Researcher: The target is a quinol monooxygenase, and the binder is a nanobody, numbered sequentially along its chain.

Target: MENVVITAVLSSKPGMEESLYKVLQKVVEPSRNEEGCMTYQLHQSLDDVGTFIFYEIWKNEEAVQSHIMSEHYKAYREQAESLIETRHVYRMKMV

Starting nanobody: DVQLQASGGGSVQAGGSLRLSCVASQNIYNFWYMGWYRQVPGSQRERVALINKVKTDYAGSVEGRFTISRDNAKNSIYLQMNNLKPEDSAVYYCRADGQRSYWGQGTQVTVSS

Predicted structure:
């Protein structure tokens, strides 16, 4: 089994930076409590307060698939949809 | 660039059935999940059903009546809708989520009493 590293880069719509931050903060603790979660961190850019990164490490692909079907993940996606300008998610392995 | 083509909508009497199809222009193995959403005019888009490699998930209002499935060989997902009710009338949208999110243009479902 190989760990799955996720980097999600999110940019808010203009004026939605604080609202997006509040939505993103809510998903962190529930995600960290998932059995397959090894790391779950939210970062905010020092140069652009509307740019955020989730940095995540999951035990395996099944853990990632369970995460995206969780209630806290689904709630985050629904609440953030109208606040986000762009979202890019990268699934990676450690090299 | 990913295109999603939804079809299978139409008009049906209450208690009837319809099957929606969504064909992706690319291999659906690469998406993390796909699903169906619906929207009536003046309301927010509502999640109906999701499918990924390990699980399916349904809104409570449709559980037991709707079944989502995928056919990787045809790059398609389906929504079998049984025992349709007037409140199921909506435009149904297919969604695929991976590195980016993609939406189809929707297909109208109309259920009459």
């Amino acid at each position: 089994m190989e760990n799955v590293v996720i980097t999600a880069v999110l940019s808010s719509k203009p004026g939605m930076e604080e609202s997006l931050y509040k939505v993103l903060q809510k998903v962190v603790e529930p995600s960290r409590n998932e059995e397959g979660c090894m790391t779950y961190q939210l970062h905010q850019s020092l140069d652009d307060v509307g740019t955020f990164i989730f940095y995540e490490i999951w035990k395996n692909e099944e853990a990632v698939q369970s995460h995206i079907m969780s209630e806290h993940y689904k709630a985050y996606r629904e609440q953030a949809e109208s606040l986000i300008e762009t979202r890019h998610v990268y699934r990676m392995k450690m090299v | 660039d990913v295109q999603l083509q939804a079809s299978g909508g139409g008009s049906v009497q209450a208690g009837g059935s319809l099957r929606l199809s969504c064909v992706a222009s690319q291999n659906i193995y690469n998406f993390w999940y796909m699903g169906w959403y619906r929207q009536v005019p003046g309301s927010q888009r509502e999640r109906v059903a999701l499918i990924n490699k390990v699980k399916t998930d349904y809104a409570g209002s449709v559980e037991g009546r709707f079944t989502i499935s995928r056919d990787n060989a045809k790059n398609s997902i389906y929504l079998q809708m049984n025992n349709l009710k007037p409140e199921d009338s909506a435009v149904y949208y297919c969604r695929a989520d991976g590195q980016r999110s993609y939406w189809g243009q929707g297909t109208q479902v109309t259920v009459s009493s």

Where does it sit?

Modeller: Against the target's helices from Glu61 to Glu78, and beside them on strands carrying Val89 and Arg91. The structures and the effects of every swap are computed, not measured. Each mutant is compared with the baseline, the best design so far.

Researcher: The nanobody's Tyr33, in CDR1, grazes the target's Ile68, Tyr73 and Arg77. In which direction does Y33S push binding?

Modeller: Upward, in the prediction, so Ser33 enters the baseline. It only brushes Ile68. The ring probably took up room while contributing little.

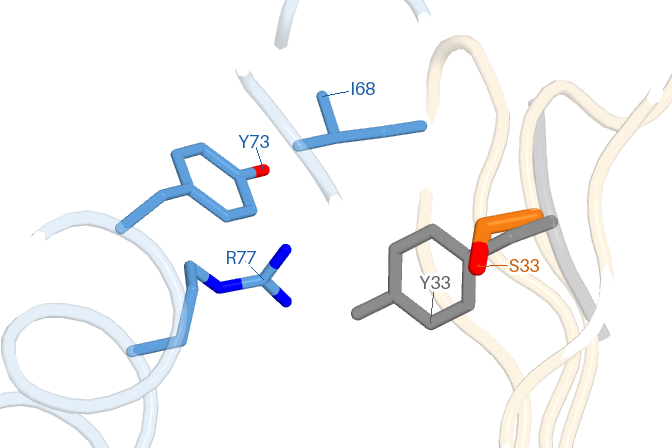
Y33S beside the target's Ile68, Tyr73 and Arg77, with the old side chain gray, the new one orange and target residues blue. Only one of the repeated predictions is pictured each time, with dashes for its possible hydrogen bonds; the text counts only contacts that most of the models share.

Researcher: Is the interaction likely to be reinforced by I51Q, R100H and S101G together? In CDR2, Ile51 skims the target's Met69; in CDR3, Arg100 rests on its His88 and Ser101 hydrogen-bonds to its Arg77.

Modeller: No, it is predicted to be undermined, and the baseline stays. The mutant has no reliable placement. Glycine lacks the hydroxyl for that hydrogen bond, but any of the swaps could be responsible.

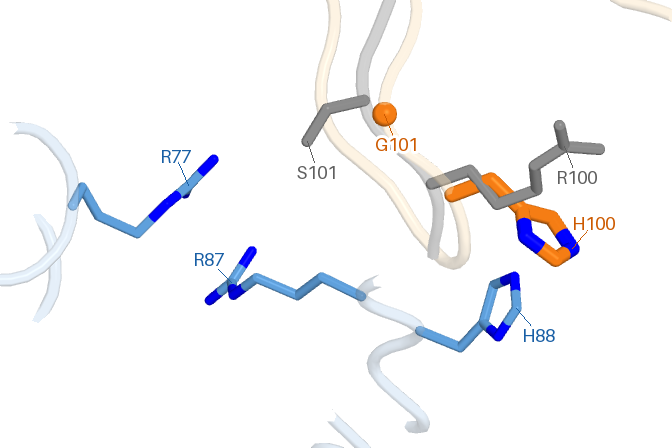
R100H and S101G near the target's Arg77, Arg87 and His88.

Researcher: Should N52G, V54Y and D97E go into affinity maturation? In CDR2, Asn52 hydrogen-bonds to the target's Gln65 and touches Met69, while Val54 leans on Gln65. In CDR3, Asp97 pairs with the target's Arg77.

Modeller: Yes; they are predicted to boost binding, and all three are carried forward. Gly52 makes little contact, Tyr54 spreads over Glu61, Glu62 and Gln65, and Glu97 keeps the salt bridge. The nanobody's Trp32 and Lys53 gain backbone hydrogen bonds with Gln65. Removing a side chain may let the loop settle closer, though this mutant cannot apportion credit.

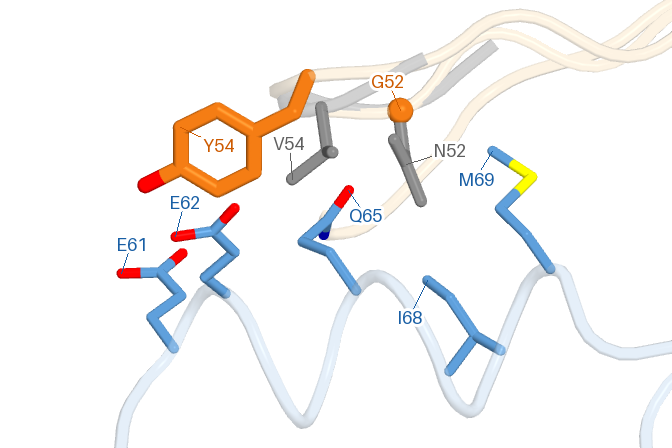
N52G and V54Y by the target's Glu61, Glu62, Gln65, Ile68 and Met69.

Researcher: Which way do Y54W, R95K and R100I move binding? Tyr54 covers that helical patch, Arg95 in CDR3 bridges to the target's Glu81 while lying near its Arg77, and Arg100 contacts its His88.

Modeller: Sharply downward, as modelled, so none is kept. Trp54 and Ile100 retain the old partners, but Lys95 misses Glu81. The nanobody's Ser101 also loses its bond to Arg77, and its Lys53 stops lying against Gln65. Those losses may contribute, but no single swap can be blamed.

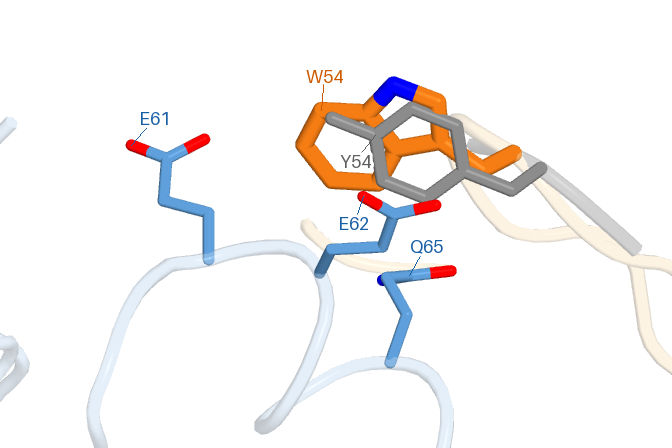
Y54W against the target's Glu61, Glu62 and Gln65.

Researcher: Gln99 in CDR3 makes a backbone-to-backbone hydrogen bond with the target's Val89 and touches its Tyr90. Is Q99I likely to reinforce the interaction?

Modeller: No, predicted binding is left as is, and Gln99 stays. Isoleucine preserves the backbone bond and meets both His88 and Tyr90. Elsewhere, the nanobody's Lys55 gains contact with Ser66 while its Lys53 loses some with Gln65, so the changes may cancel.

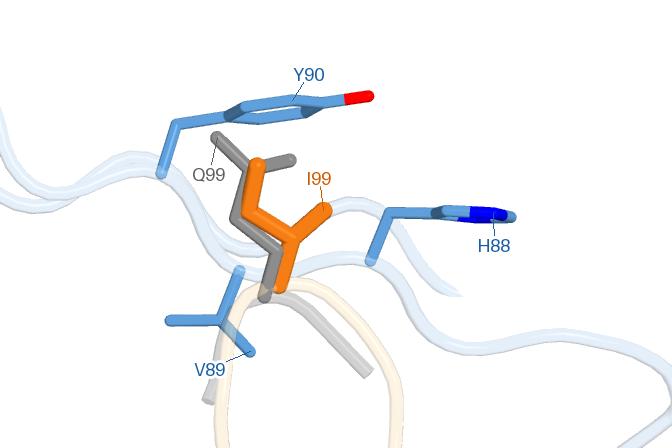
Q99I alongside the target's His88, Val89 and Tyr90.

Researcher: Do L50R, D57E and S101N belong in the maturation round? In CDR2, Leu50 lies against the target's Met69 and Lys74, and Asp57 pairs with that lysine. Ser101 bonds to Arg77.

Modeller: No; they are expected to undermine binding badly, and the prediction finds no convincing arrangement. Arginine would replace a hydrophobic contact with a positive charge beside Lys74. That is a plausible cause, though the other swaps may share in it.

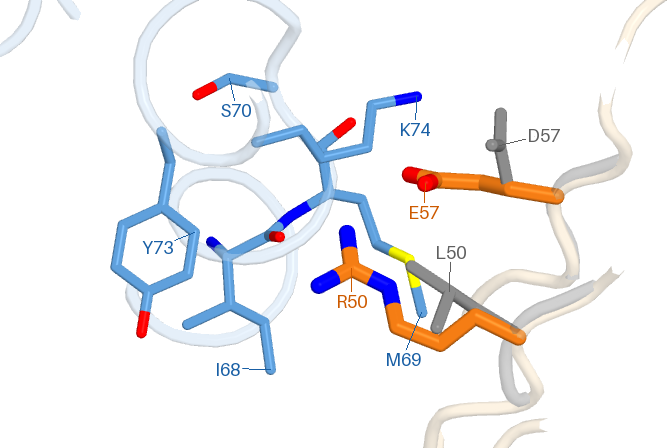
L50R and D57E, overlaid on the earlier design's pose, near the target's Ile68, Met69, Ser70, Tyr73 and Lys74.

Researcher: Where do L50F, G52I and R95K take binding? Leu50 contacts Met69 and Lys74, Gly52 just reaches Gln65 and Met69, and Arg95 pairs with Glu81.

Modeller: Steeply downward in the prediction; the baseline holds. Phe50 meets Ile68 and Met69, Ile52 presses against Gln65 and Met69, and Lys95 lacks the salt bridge. The backbone bonds from Trp32 and Lys53 to Gln65 disappear, as does the contact between Tyr54 and Glu62. Added bulk may be propping the loops away from the helix.

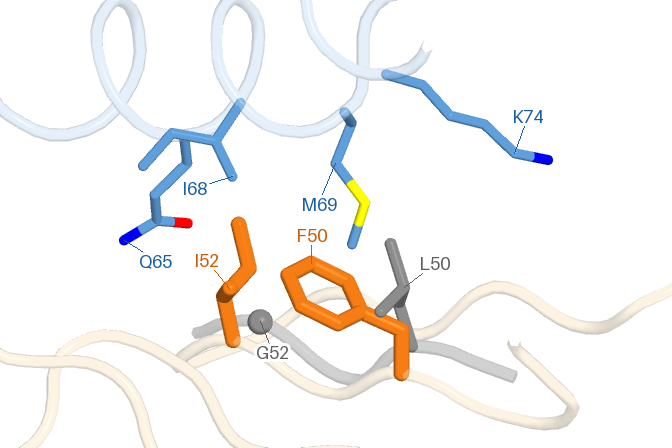
L50F and G52I facing the target's Gln65, Ile68, Met69 and Lys74.

Researcher: Ser101 hydrogen-bonds to the target's Arg77. Is S101T alone likely to strengthen the interaction?

Modeller: No, it is expected to stay much the same, so serine remains. Threonine also has a hydroxyl and keeps the bond. The nanobody's Arg95 loses its bridge to Glu81 at no evident cost.

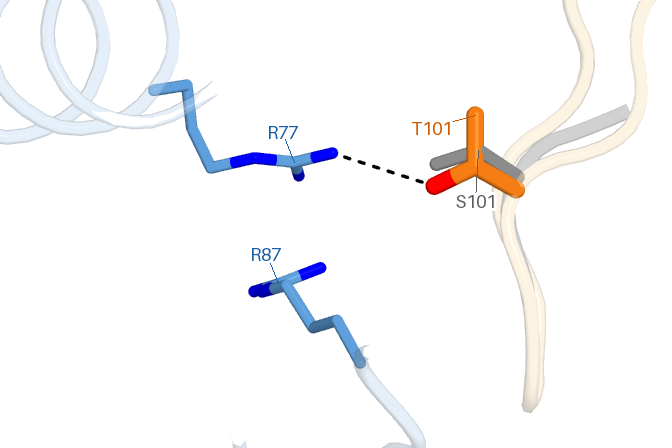
S101T near the target's Arg77 and Arg87.

Researcher: Glu97 forms a salt bridge with the target's Arg77. Should the reversion E97D go into maturation?

Modeller: Optional; predicted binding seems unaffected, and Glu97 stays. Aspartate makes the same bridge, and the nanobody's Trp103 gains a hydrogen bond to Glu81. Either acid appears to serve, which suggests the earlier gain came from N52G, V54Y or both.

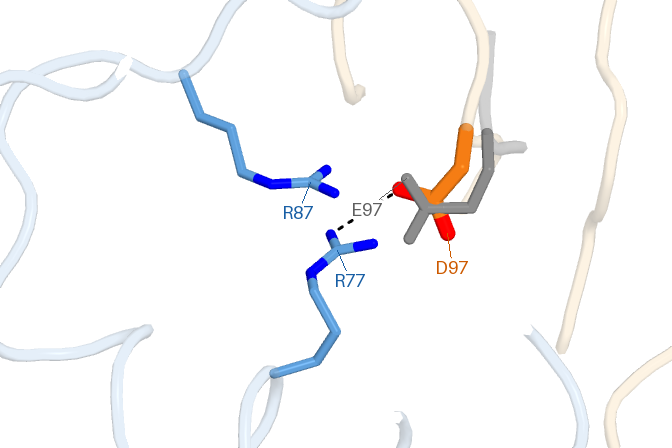
E97D near the target's Arg77 and Arg87.

Researcher: Ser33 only brushes the target's Ile68. In which direction does S33D push binding?

Modeller: Far downward, by the prediction, so it is dropped. Asp33 sits against Ile68, while several contacts shift, including loss of the Arg95 bridge to Glu81. A carboxylate probably gives up water beside that hydrophobic side chain without finding a charged partner. Of the residues tried here, the small, neutral one fares best.

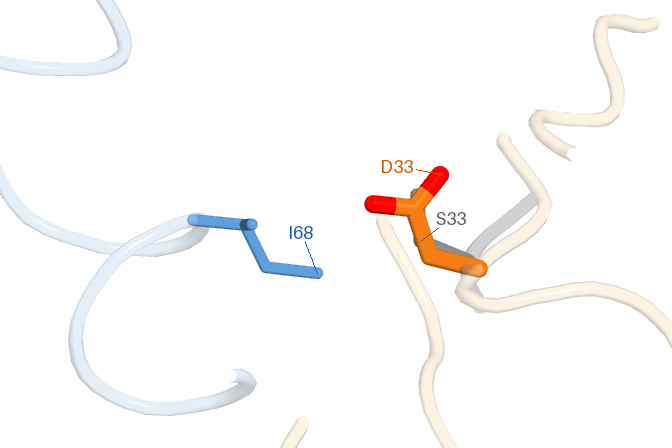
S33D next to the target's Ile68.

Researcher: Back to Ser101 and its bond to Arg77. Is S101A likely to reinforce the interaction?

Modeller: No, the prediction has it weakened, and serine is retained. Ala101 makes no lasting target contact. The nanobody's Trp32 gains Ile6 and Val64, and its Glu97 gains a bridge to Arg87, but these do not compensate. Since threonine is tolerated, the hydroxyl seems to be what matters.

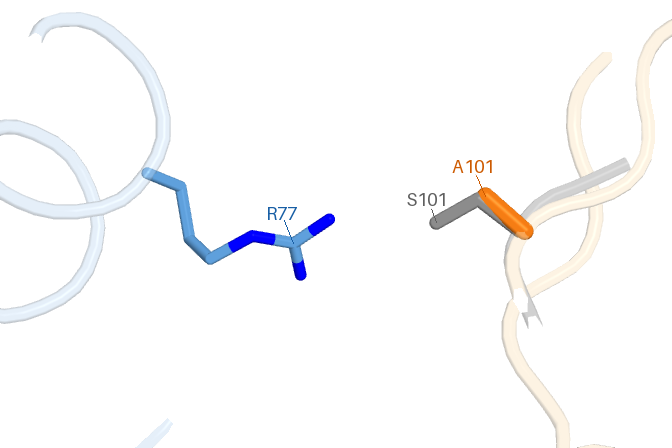
S101A near the target's Arg77.

Researcher: Tyr54 lies across the target's Glu61, Glu62 and Gln65. Is Y54M worth including in maturation?

Modeller: It is optional, with computed binding about level, and tyrosine stays. Methionine covers the same residues and adds a backbone hydrogen bond with Gln65, while the nanobody's Lys55 reaches Gln65 and Ser66. An aromatic ring is apparently unnecessary if the side chain can span this patch.

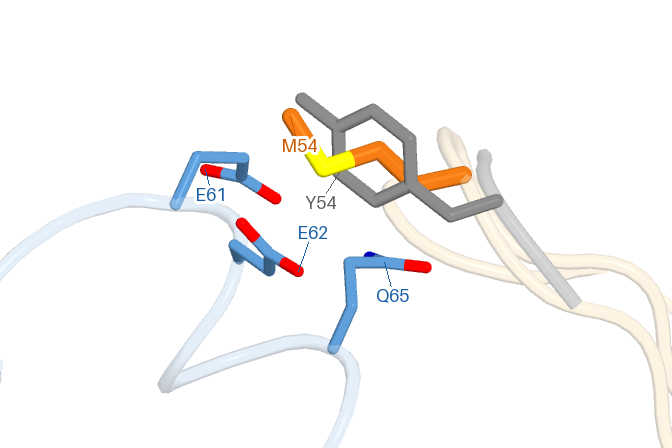
Y54M against the target's Glu61, Glu62 and Gln65.

Researcher: Gly98 in CDR3 makes only glancing contact with the target's Val89. Which way does G98W move binding?

Modeller: Upward, as modelled, and Trp98 joins the baseline. It still hardly meets Val89, though the nanobody's Trp32 now reaches Ile6 and Val64. Those contacts also appear with S101A, so they do not explain the gain alone. Tryptophan may steady the loop or support Trp32.

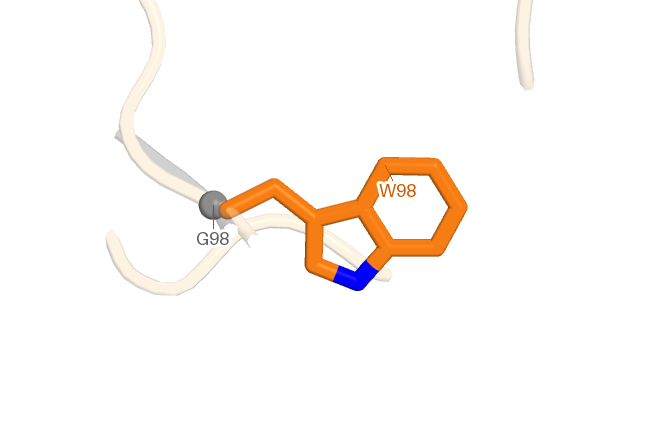
G98W, with no target residue close enough to be drawn.

Researcher: Gly52 sits lightly against the target's Gln65 and Met69. Is G52T likely to reinforce the interaction?

Modeller: No, it is predicted to undermine it severely, so glycine stays. No dependable binding arrangement emerges. A branched side chain probably crowds the helix or disturbs the loop's turn, which also fits the mutant carrying G52I.

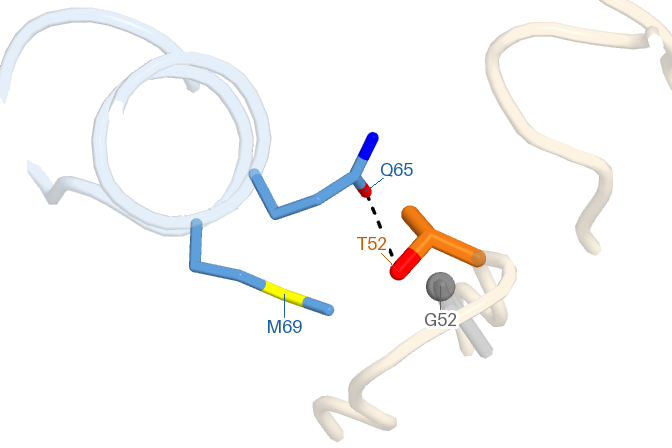
G52T by the target's Gln65 and Met69.

Researcher: Ile51 only skims the target's Met69. Should I51L go into maturation?

Modeller: No; modelled binding suffers greatly, and isoleucine is kept. The mutant cannot be placed with confidence, and such a faint contact does not explain that. This position usually faces a nanobody's core, so its shape may support CDR2. The mutant containing I51Q is consistent with that.

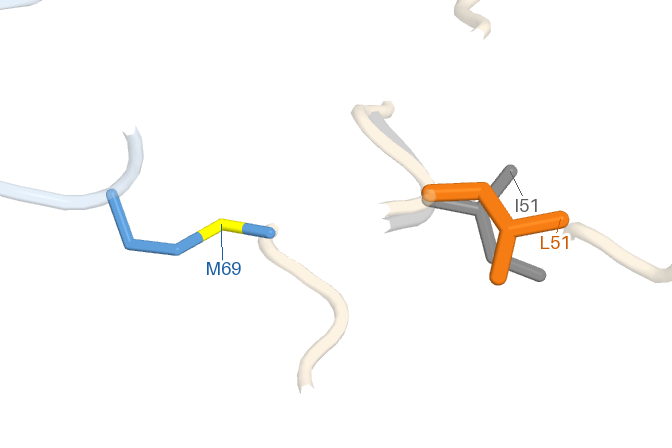
I51L near the target's Met69.

Researcher: With Trp98 present, Gln99 has its backbone bond to the target's Val89. In which direction does Q99I push binding now?

Modeller: Upward, in this prediction, and Ile99 is carried forward. It keeps that bond and adds contact with His88 and Tyr90; a branched hydrophobic side chain suits a strand beside those rings. The nanobody's Trp32 gains Ile68, and its Lys53 no longer lies close to the like-charged Arg91. The same swap is neutral with Gly98, so its value seems to depend on its neighbor.

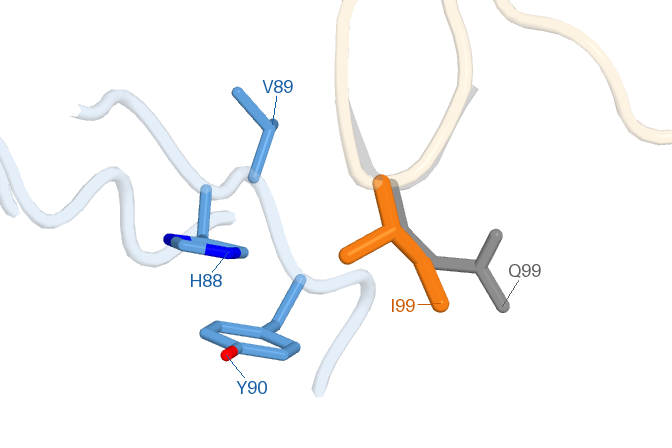
Q99I beside the target's His88, Val89 and Tyr90.

Researcher: Arg95 bridges to the target's Glu81 and lies near its Arg77. Is R95K by itself likely to reinforce the interaction?

Modeller: No, predicted binding hardly changes, and arginine stays. Lysine remains near Arg77 but loses Glu81, so that bridge looks dispensable. The two earlier mutants containing R95K probably owe their declines to their other swaps, although the baseline differs.

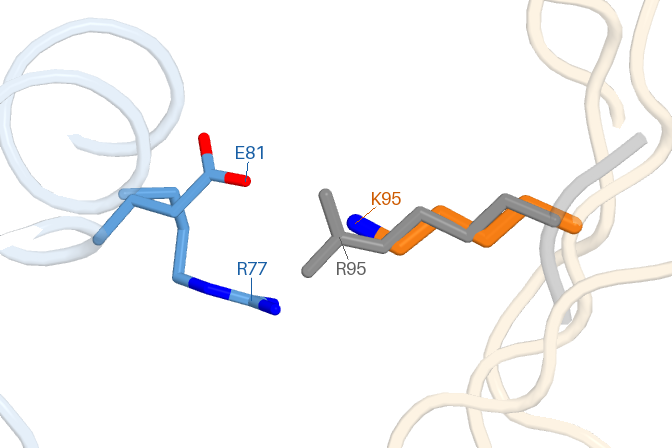
R95K near the target's Arg77 and Glu81.

Researcher: Glu97 pairs with the target's Arg77. Should E97M go into maturation?

Modeller: No; it is predicted to damage binding heavily, and glutamate remains. The mutant has no trustworthy placement. Methionine is similar in size but uncharged, while aspartate is tolerated, so the negative charge appears essential. It may also offset the repulsion between the nanobody's Arg95 and the target's Arg77.

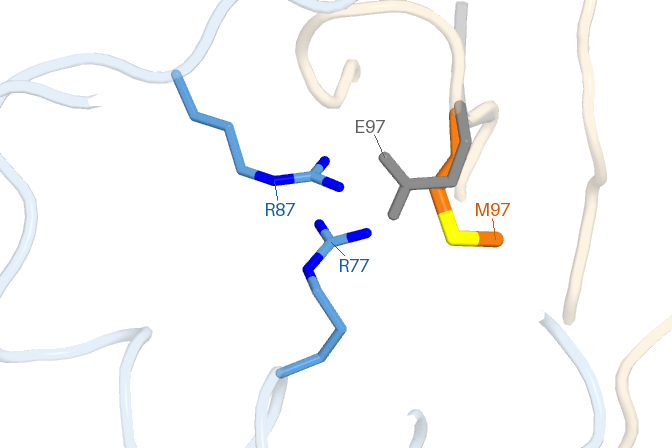
E97M, overlaid on the earlier design's pose, near the target's Arg77 and Arg87.

Researcher: Which design comes out best overall?

Modeller: The one carrying Y33S, N52G, V54Y, D97E, G98W and Q99I. Its predicted binding is far better than the starting design's, and its interface is modelled with confidence.

Final nanobody: DVQLQASGGGSVQAGGSLRLSCVASQNIYNFWSMGWYRQVPGSQRERVALIGKYKTDYAGSVEGRFTISRDNAKNSIYLQMNNLKPEDSAVYYCRAEWIRSYWGQGTQVTVSS

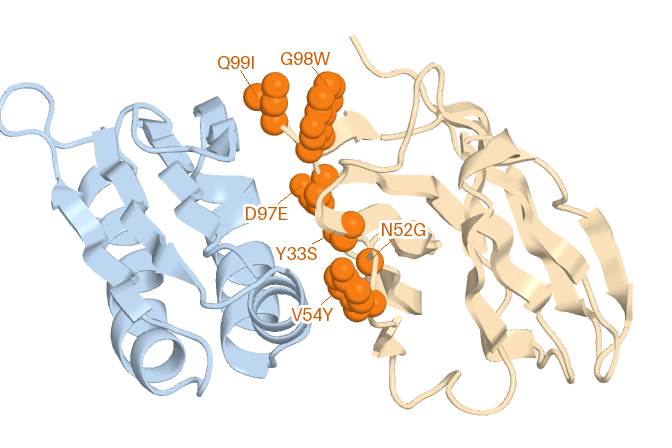
The final complex, with the target pale blue, the nanobody pale orange and side chains that differ from the start as orange spheres.

Researcher: What does this target want from a binder?

Modeller: At the target's Arg77, the predictions favor an acid at nanobody position 97 and a small hydroxyl side chain at 101. Along the helix around Gln65, they favor glycine at 52 and tyrosine or methionine at 54, with Ile51 preserved and a small, neutral residue at 33. On the strand side, they favor Trp98 together with Ile99, whose backbone pairs with Val89.

The nanobody's Trp32 spans the target's Ile6, Val64, Ile68, Val89 and Arg91, and its Arg47, Lys53 and Asp57 pair with Glu78, Glu61 and Lys74 respectively. These contacts, like those of Leu50 and Arg100, are not tested by single swaps. Position 95 accepts arginine or lysine.

The predictions argue against branched side chains at 52, even a conservative replacement at 51, tyrosine or aspartate at 33, and removing the charge at 97 or the hydroxyl at 101.